# Side-chain replacements in a minibinder against Clostridium flagellin

The starting design is an 84-residue minibinder modelled against flagellin from Clostridium, or possibly one domain of that protein. All structures and binding outcomes described here are computational predictions, and none comes from an assay.

Target sequence: MMINETTNLSASITLKDATGADVTVAYVSTSLDGGTQNFNIALSVQNKTLLDTVGATNIAGETAAQQYTEFETAVKSRAKELGYVIFA

Starting design: DNSTLYIAIEFSGLNKGKVSEKVVDEIFKLFRENIENIDKLSEKLSKAAKKHGILFFIADPDGKVVDASSDDKELIEAHIKALN

Structure prediction before any mutation:
Amino acid sequence: MMINETTNLSASITLKDATGADVTVAYVSTSLDGGTQNFNIALSVQNKTLLDTVGATNIAGETAAQQYTEFETAVKSRAKELGYVIFA
Amino acid sequence: DNSTLYIAIEFSGLNKGKVSEKVVDEIFKLFRENIENIDKLSEKLSKAAKKHGILFFIADPDGKVVDASSDDKELIEAHIKALN
């Protein structure tokens, strides 16, 4: 018997607004299906103006690109656990 | 003004050899390099998706398609419904 696993990963990308508080500027997500080995990357832009501000950071000092890269690493790691052959 | 957009790209046929790791890495690089310039990201993703035969679309919050790499409206609408 083969058991197919599916999983969804999501994260908020955050940047400081004018007040110095973190706000969500985008959501990023993926759906992973070990049976088909299809996957997606979906980006839901919540605050385009702030997201388009080069060099902006959240309180932790991370840019949007750094936060996306962390998400991408998690996607590849989880896909490898599900048996995605292209990431082996 | 904070316009909301939904940008999606879908990799399919990976276990059938239709999309290589190199192509996936190319798309990931476009996200990494251009996420701080959404208009440029959208343009570069559209070109790359069309070049490699990958599903790409941009939708507004009402689910209206702004740009797509395919004329397969049924496929795109199914993907948009999954967002809701």

The binder's first strand pairs with a target strand, with binder Leu5, Ile7, Ile9 and Phe11 making backbone hydrogen bonds to target Val45, Leu43, Ile41 and Phe39. On the binder's first helix, Phe28 lies against target Phe39, Ile41, Glu72, Lys76 and Phe87, and Arg32 forms a salt bridge with target Glu72. Binder Ile35 and Ile38 cover target surfaces around Tyr68 and Leu51, respectively.

Each trial makes replacements in the incumbent, the best binder so far, and is compared with it.

## Trial 1: S3D/L14I

Both binder residues sit in loops: Ser3 grazes target Val45 and Lys48, while Leu14 rests on target Phe39 and Ile86. Predicted binding is improved, and the variant becomes the incumbent. Asp3 hydrogen-bonds to target Asn47, Lys48 and Thr49, largely through their backbone, and Ile14 adds target Gln37. Firmer anchoring at the strand's ends may explain the gain, though neither replacement is isolated.

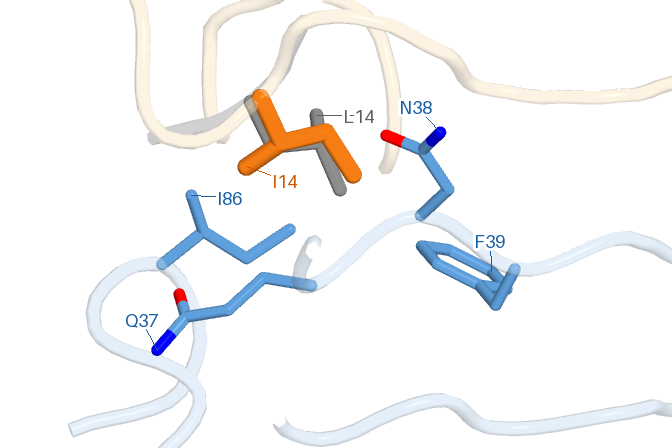
L14I, with the old side chain in gray, the new one in orange, and target Gln37, Asn38, Phe39 and Ile86 in blue. Throughout, dashed lines are the polar contacts of just the one model drawn; the text counts only contacts that most of the models share.

## Trial 2: A8Y/F31L

Binder Ala8, on the strand, scarcely reaches the target, while helical Phe31 contacts target Ile41 and Tyr68. Predicted affinity increases, and both replacements are kept. Tyr8 lies across target Asn40 and Ala42 and hydrogen-bonds to the former, whereas Leu31 retains only target Tyr68. The tyrosine ring plausibly covers surface that alanine leaves bare.

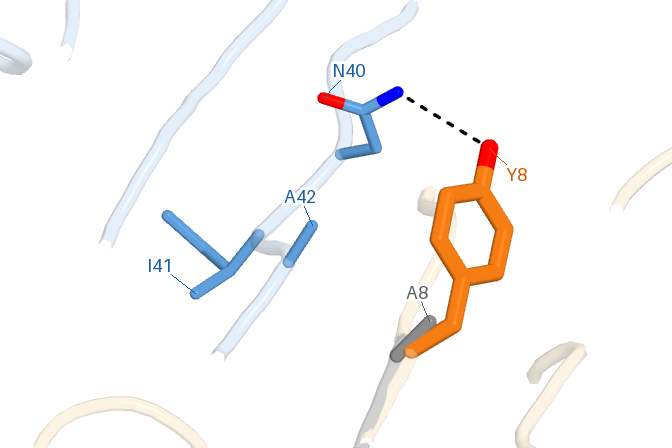
A8Y beside target Asn40, Ile41 and Ala42.

## Trial 3: I7D/E10Y/F28H

Binder Ile7 pairs with target Leu43, Glu10 touches target Asn40, and Phe28 meets target Phe39, Ile41 and Phe87, among others. The variant scores below the incumbent and is dropped. Asp7 loses the backbone pairing, His28 leaves the hydrophobic cluster and hydrogen-bonds to target Tyr68, and Tyr10 stays on target Asn40. Polar groups at two nonpolar sites are the likely cost.

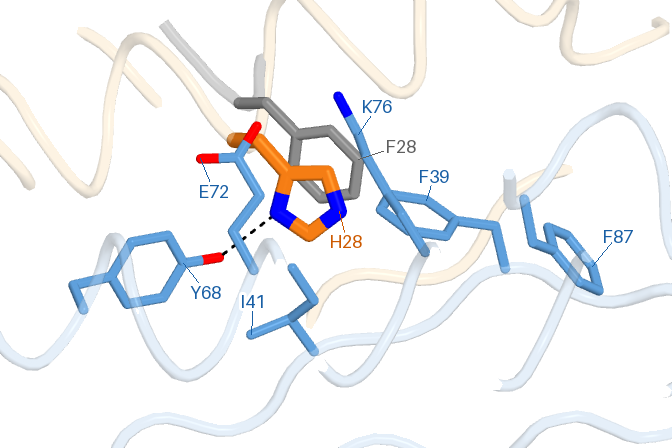
F28H among target Phe39, Ile41, Tyr68, Glu72, Lys76 and Phe87.

## Trial 4: I35N/N37I

In the loop after the binder's first helix, Ile35 contacts target Leu43, Ala65 and Tyr68, and Asn37 brushes target Asp52. Predicted binding is greatly reduced, so the incumbent stands. Asn35 loses target Leu43, and Ile37 remains peripheral. The swap probably puts an amide on a hydrophobic patch while moving isoleucine to where it covers little.

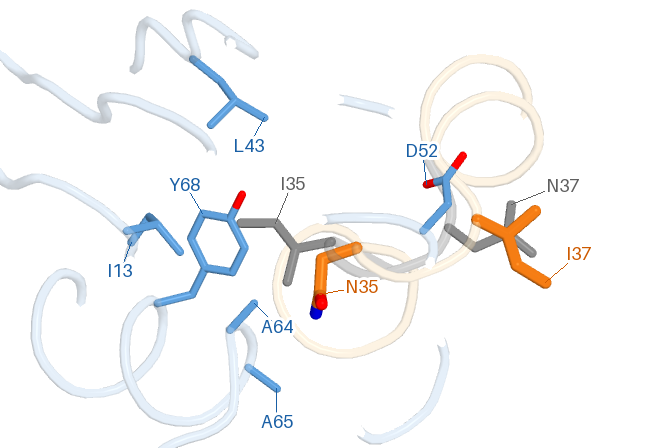
I35N/N37I with target Leu43, Asp52, Ala64, Ala65 and Tyr68.

## Trial 5: F11Y/L31W

Binder Phe11 pairs with and leans on target Phe39, and Leu31 touches target Tyr68. Predicted binding is essentially unchanged, and neither replacement is kept. Tyr11 preserves the old contacts, and Trp31 adds target Ile41 and Leu43. There seems to be room for a large ring, but little reward.

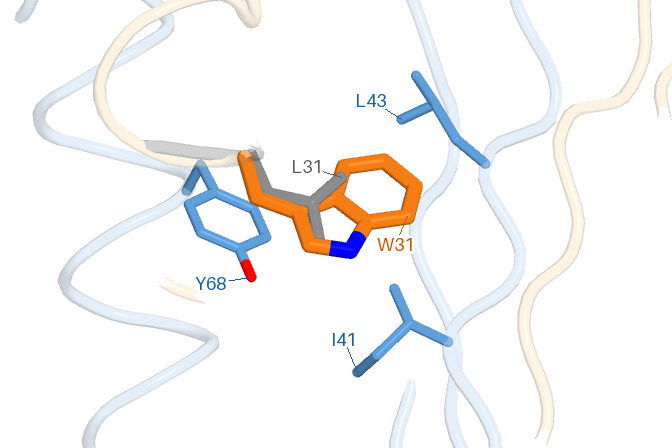
L31W against target Ile41, Leu43 and Tyr68.

## Trial 6: E10H/E36D

Binder Glu10 rests on target Asn40, and loop residue Glu36 hydrogen-bonds to the backbone of target Ala64 and Ala65. The variant scores about level with the incumbent, which stays. His10 adds target Asn38, while the shorter Asp36 loses those hydrogen bonds. Either they matter little or the changes offset each other.

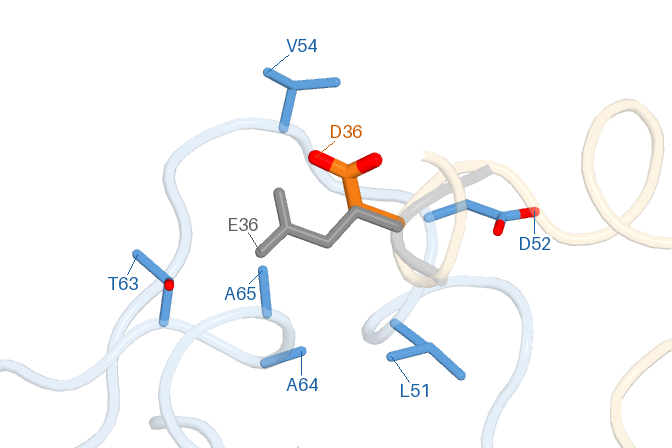
E36D near target Leu51, Asp52, Val54, Ala64 and Ala65.

## Trial 7: I14V/E36D

Binder Ile14 contacts target Phe39 and Ile86, and Glu36 again starts at target Ala64 and Ala65. Predicted affinity holds about steady, and the pair is set aside. Val14 gives up target Phe39 but touches target Gln37 and makes a backbone hydrogen bond to target Asn38. Asp36 again loses its hydrogen bonds, suggesting they are dispensable.

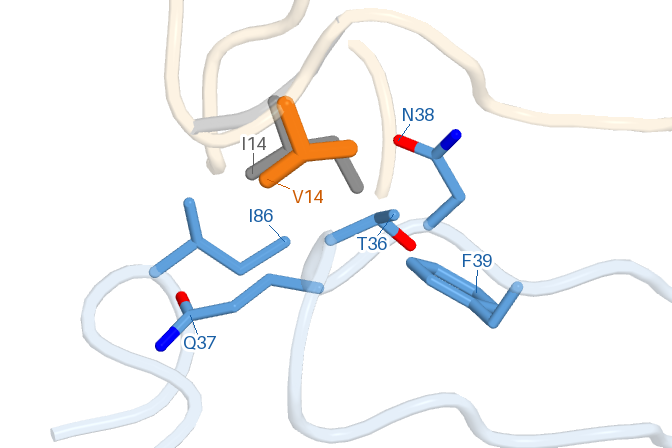
I14V with target Gln37, Asn38, Phe39 and Ile86.

## Trial 8: E21D/R32K/I35P

On the binder helix, Glu21 touches target Ile86, and Arg32 meets target Tyr68 and Glu72. Ile35 reaches target Leu43. The combination is expected to hurt and is discarded. Asp21 nearly loses contact, Lys32 keeps the salt bridge but trades target Tyr68 for Thr69, and Pro35 misses target Leu43. Binder Phe28 also loses target Phe39 and Lys76, so weaker packing at several sites may be responsible.

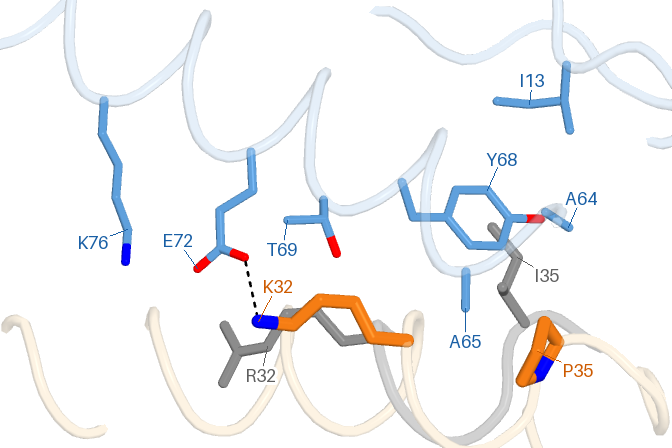
I35P and R32K with target Ala64, Ala65, Tyr68, Thr69 and Glu72.

## Trial 9: D3E/E10D/I14L

Binder Asp3 hydrogen-bonds to target Asn47, Lys48 and Thr49, Glu10 touches target Asn40, and Ile14 meets target Phe39 and Ile86. Predicted binding is about the same, leaving the incumbent in place. Glu3 keeps only the backbone bond to target Lys48, Asp10 stays on target Asn40, and Leu14 has no stable partner. The contacts do not explain why these losses are tolerated.

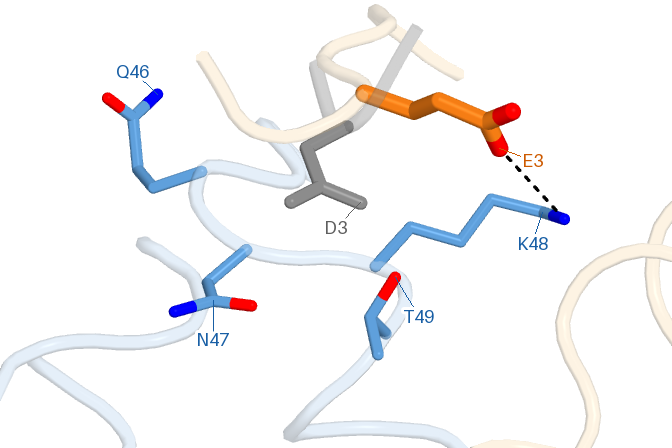
D3E beside target Gln46, Asn47, Lys48 and Thr49.

## Trial 10: Y8S/I14T

Binder Tyr8 covers target Asn40 and Ala42, and Ile14 lies on target Phe39 and Ile86. Predicted affinity decreases, and the variant is dropped. Ser8 hardly reaches the target, and Thr14 exchanges its packing for a backbone hydrogen bond to target Thr36. Since position 14 loses contacts without evident cost in trial 9, removal of the ring is the likelier cause.

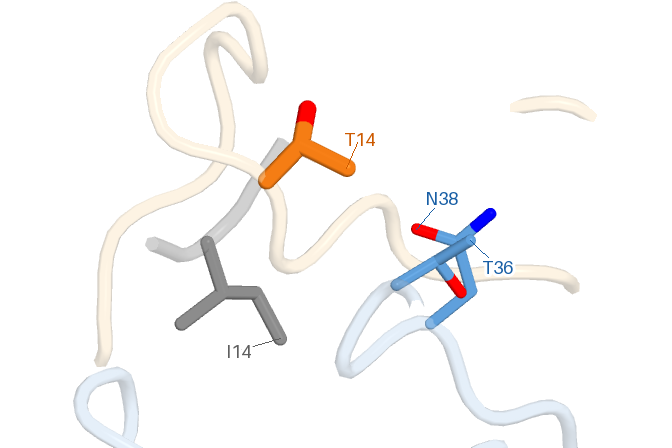
I14T near target Thr36 and Asn38, with the old binder superimposed on the new pose.

## Trial 11: E10F/S12N/N15L

Binder Glu10 touches target Asn40. In the following loop, Ser12 grazes target Asn38, and Asn15 touches target Gln37 and hydrogen-bonds to the backbone of target Thr36. The variant scores above the incumbent and takes its place. Phe10 stays on target Asn40, Asn12 settles against target Asn38, and Leu15 contacts target Thr36, Gln37 and Val85. Broader packing appears to outweigh the hydrogen bonds lost at binder positions 8 and 15.

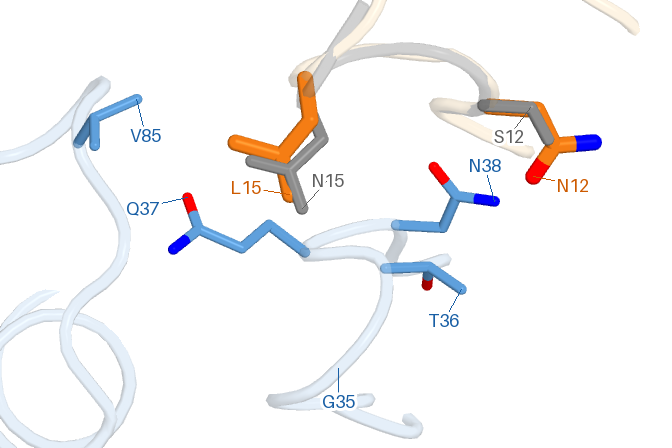
N15L and S12N with target Thr36, Gln37, Asn38 and Val85.

## Trial 12: F10M/E36F

Binder Phe10 lies on target Asn40, and Glu36 bonds to the backbone of target Ala64 and Ala65. The pair is expected to hurt and is not kept. Met10 touches target Phe39 and Asn40, while Phe36 finds almost no contact. Losing the ring at position 10 or leaving one poorly packed at 36 could be responsible, but the contacts do not settle which.

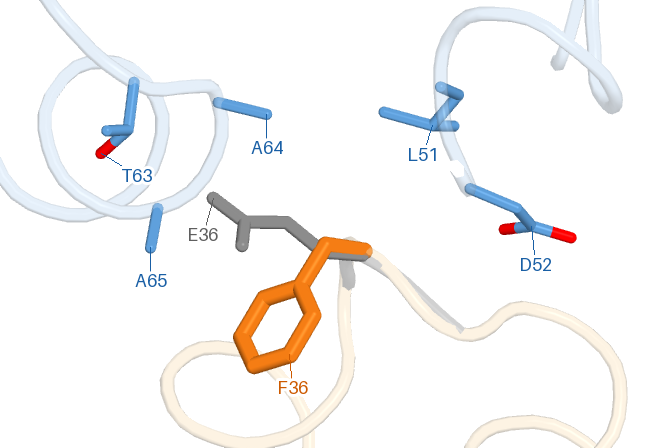
E36F near target Leu51, Asp52, Ala64 and Ala65.

## Trial 13: Y6T/L31F

Binder Tyr6, on the strand, contacts target Ser44, and Leu31 contacts target Tyr68. Predicted binding is effectively unchanged, and the incumbent remains. Thr6 gains a hydrogen bond to target Ser44, and Phe31 adds target Ile41 and Leu43. As with tryptophan, extra bulk at position 31 brings no evident benefit.

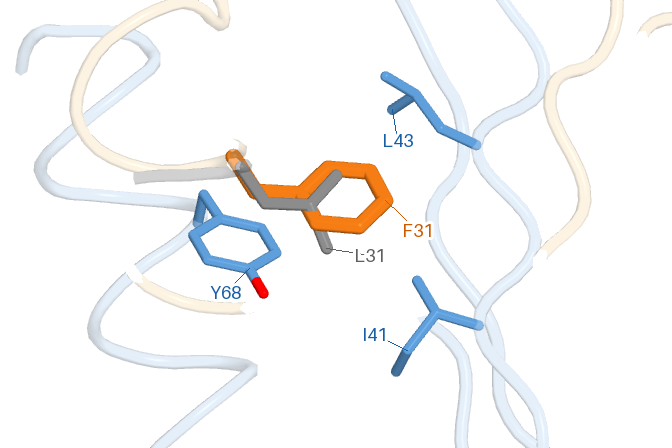
L31F against target Ile41, Leu43 and Tyr68.

## Trial 14: Y6T/I9V/L31F

The same two replacements are joined by one at binder Ile9, whose backbone pairs with target Ile41. This variant scores roughly level with the incumbent and is set aside. Thr6 and Phe31 repeat their contacts, and Val9 keeps the pairing, which presumably does not need the longer side chain.

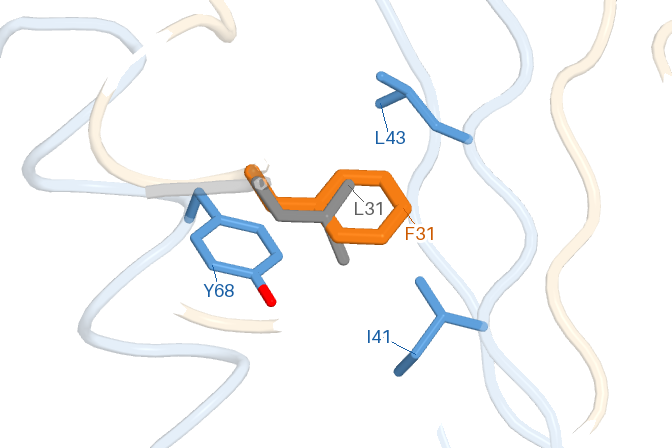
L31F in this variant, with target Ile41, Leu43 and Tyr68.

## Trial 15: I9V/E36G

Binder Ile9 pairs with target Ile41, and Glu36 hydrogen-bonds to target Ala64 and Ala65. Predicted affinity shows no clear change, so neither replacement is adopted. Val9 maintains the pairing, and Gly36 makes little contact. The glutamate's hydrogen bonds again appear to contribute little.

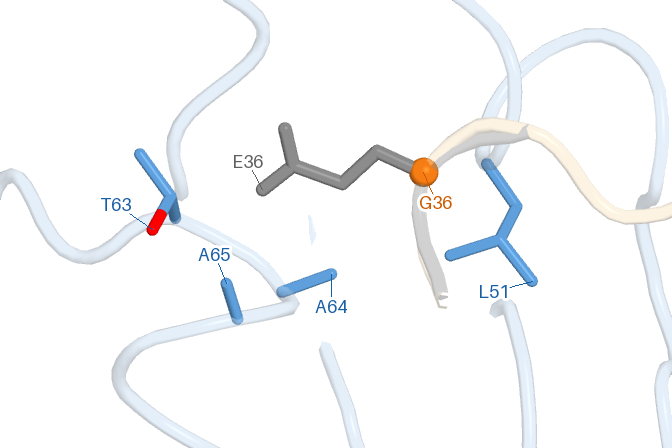
E36G near target Leu51, Thr63, Ala64 and Ala65.

## Trial 16: F10T/I35L

Binder Phe10 covers target Asn40, and Ile35 sits among target Leu43, Ala64, Ala65 and Tyr68. Predicted binding is reduced, and the incumbent stands. Thr10 only skims the strand, and Leu35 loses target Leu43 and Ala65. Shape may matter alongside hydrophobicity at position 35, although the lost ring could also account for the decline.

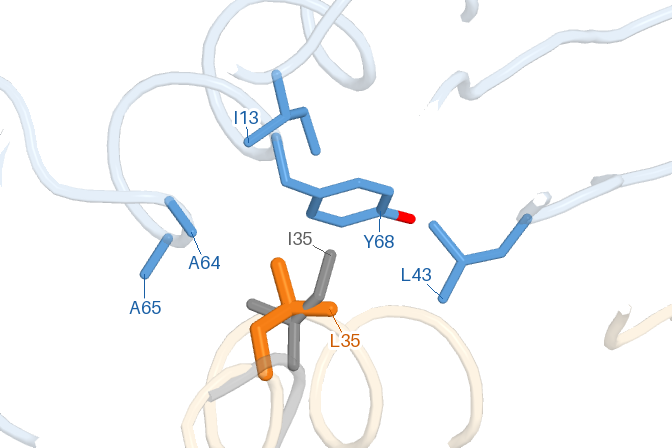
I35L among target Leu43, Ala64, Ala65 and Tyr68.

## Trial 17: E21L/I35M/I38N

Binder Glu21 touches target Ile86, and Ile35 occupies the patch around target Tyr68. Ile38, on the binder's second helix, contacts target Val45, Lys48, Leu51 and Asp52, with a backbone hydrogen bond to the last. Predicted affinity decreases sharply, and the variant is discarded. Leu21 shifts to target Phe87 and Met35 keeps the same partners, but Asn38 makes no lasting contact. Loss of this hydrophobic anchor is the most plausible cause.

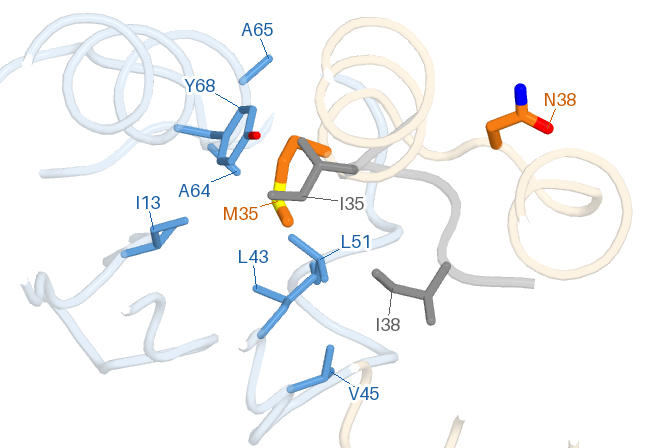
I35M and I38N with target Leu43, Val45, Leu51, Ala64, Ala65 and Tyr68.

## The design carrying S3D/A8Y/E10F/S12N/L14I/N15L/F31L

The best design overall comes from trial 11 and includes the replacements of trials 1 and 2. It scores far above the starting design, and its interface is predicted with confidence.

Final design: DNDTLYIYIFFNGILKGKVSEKVVDEIFKLLRENIENIDKLSEKLSKAAKKHGILFFIADPDGKVVDASSDDKELIEAHIKALN

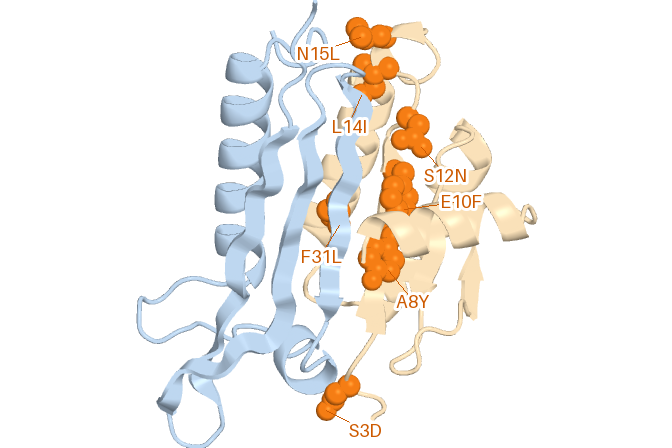
The final complex, with the target in pale blue, the binder in pale orange, and side chains that differ from the start as orange spheres.

The predictions favor a binder that pairs positions 5, 7, 9 and 11 with the target strand from Phe39 to Val45 and supports that pairing with hydrophobic side chains. The apparent anchors are Ile7 on target Leu43, Phe28 among target Phe39, Ile41 and Phe87, Ile35 against target Leu43 and Tyr68, and Ile38 on target Val45 and Leu51. Aromatic rings at binder positions 8 and 10 accompany gains, as do Asp3, Asn12, Ile14 and Leu15 in the flanking loops. Because every trial combines replacements, these assignments remain inferences.

Binder position 31 accepts leucine or an aromatic residue, and positions 6, 9 and 11 tolerate threonine, valine and tyrosine, respectively. Position 36 can do without its hydrogen bonds, although phenylalanine there accompanies a decline. The predictions disfavor small polar residues at 8 and 10, proline or leucine at 35, and polar replacements at the hydrophobic anchors, most strongly in the variants with asparagine at 35 or 38.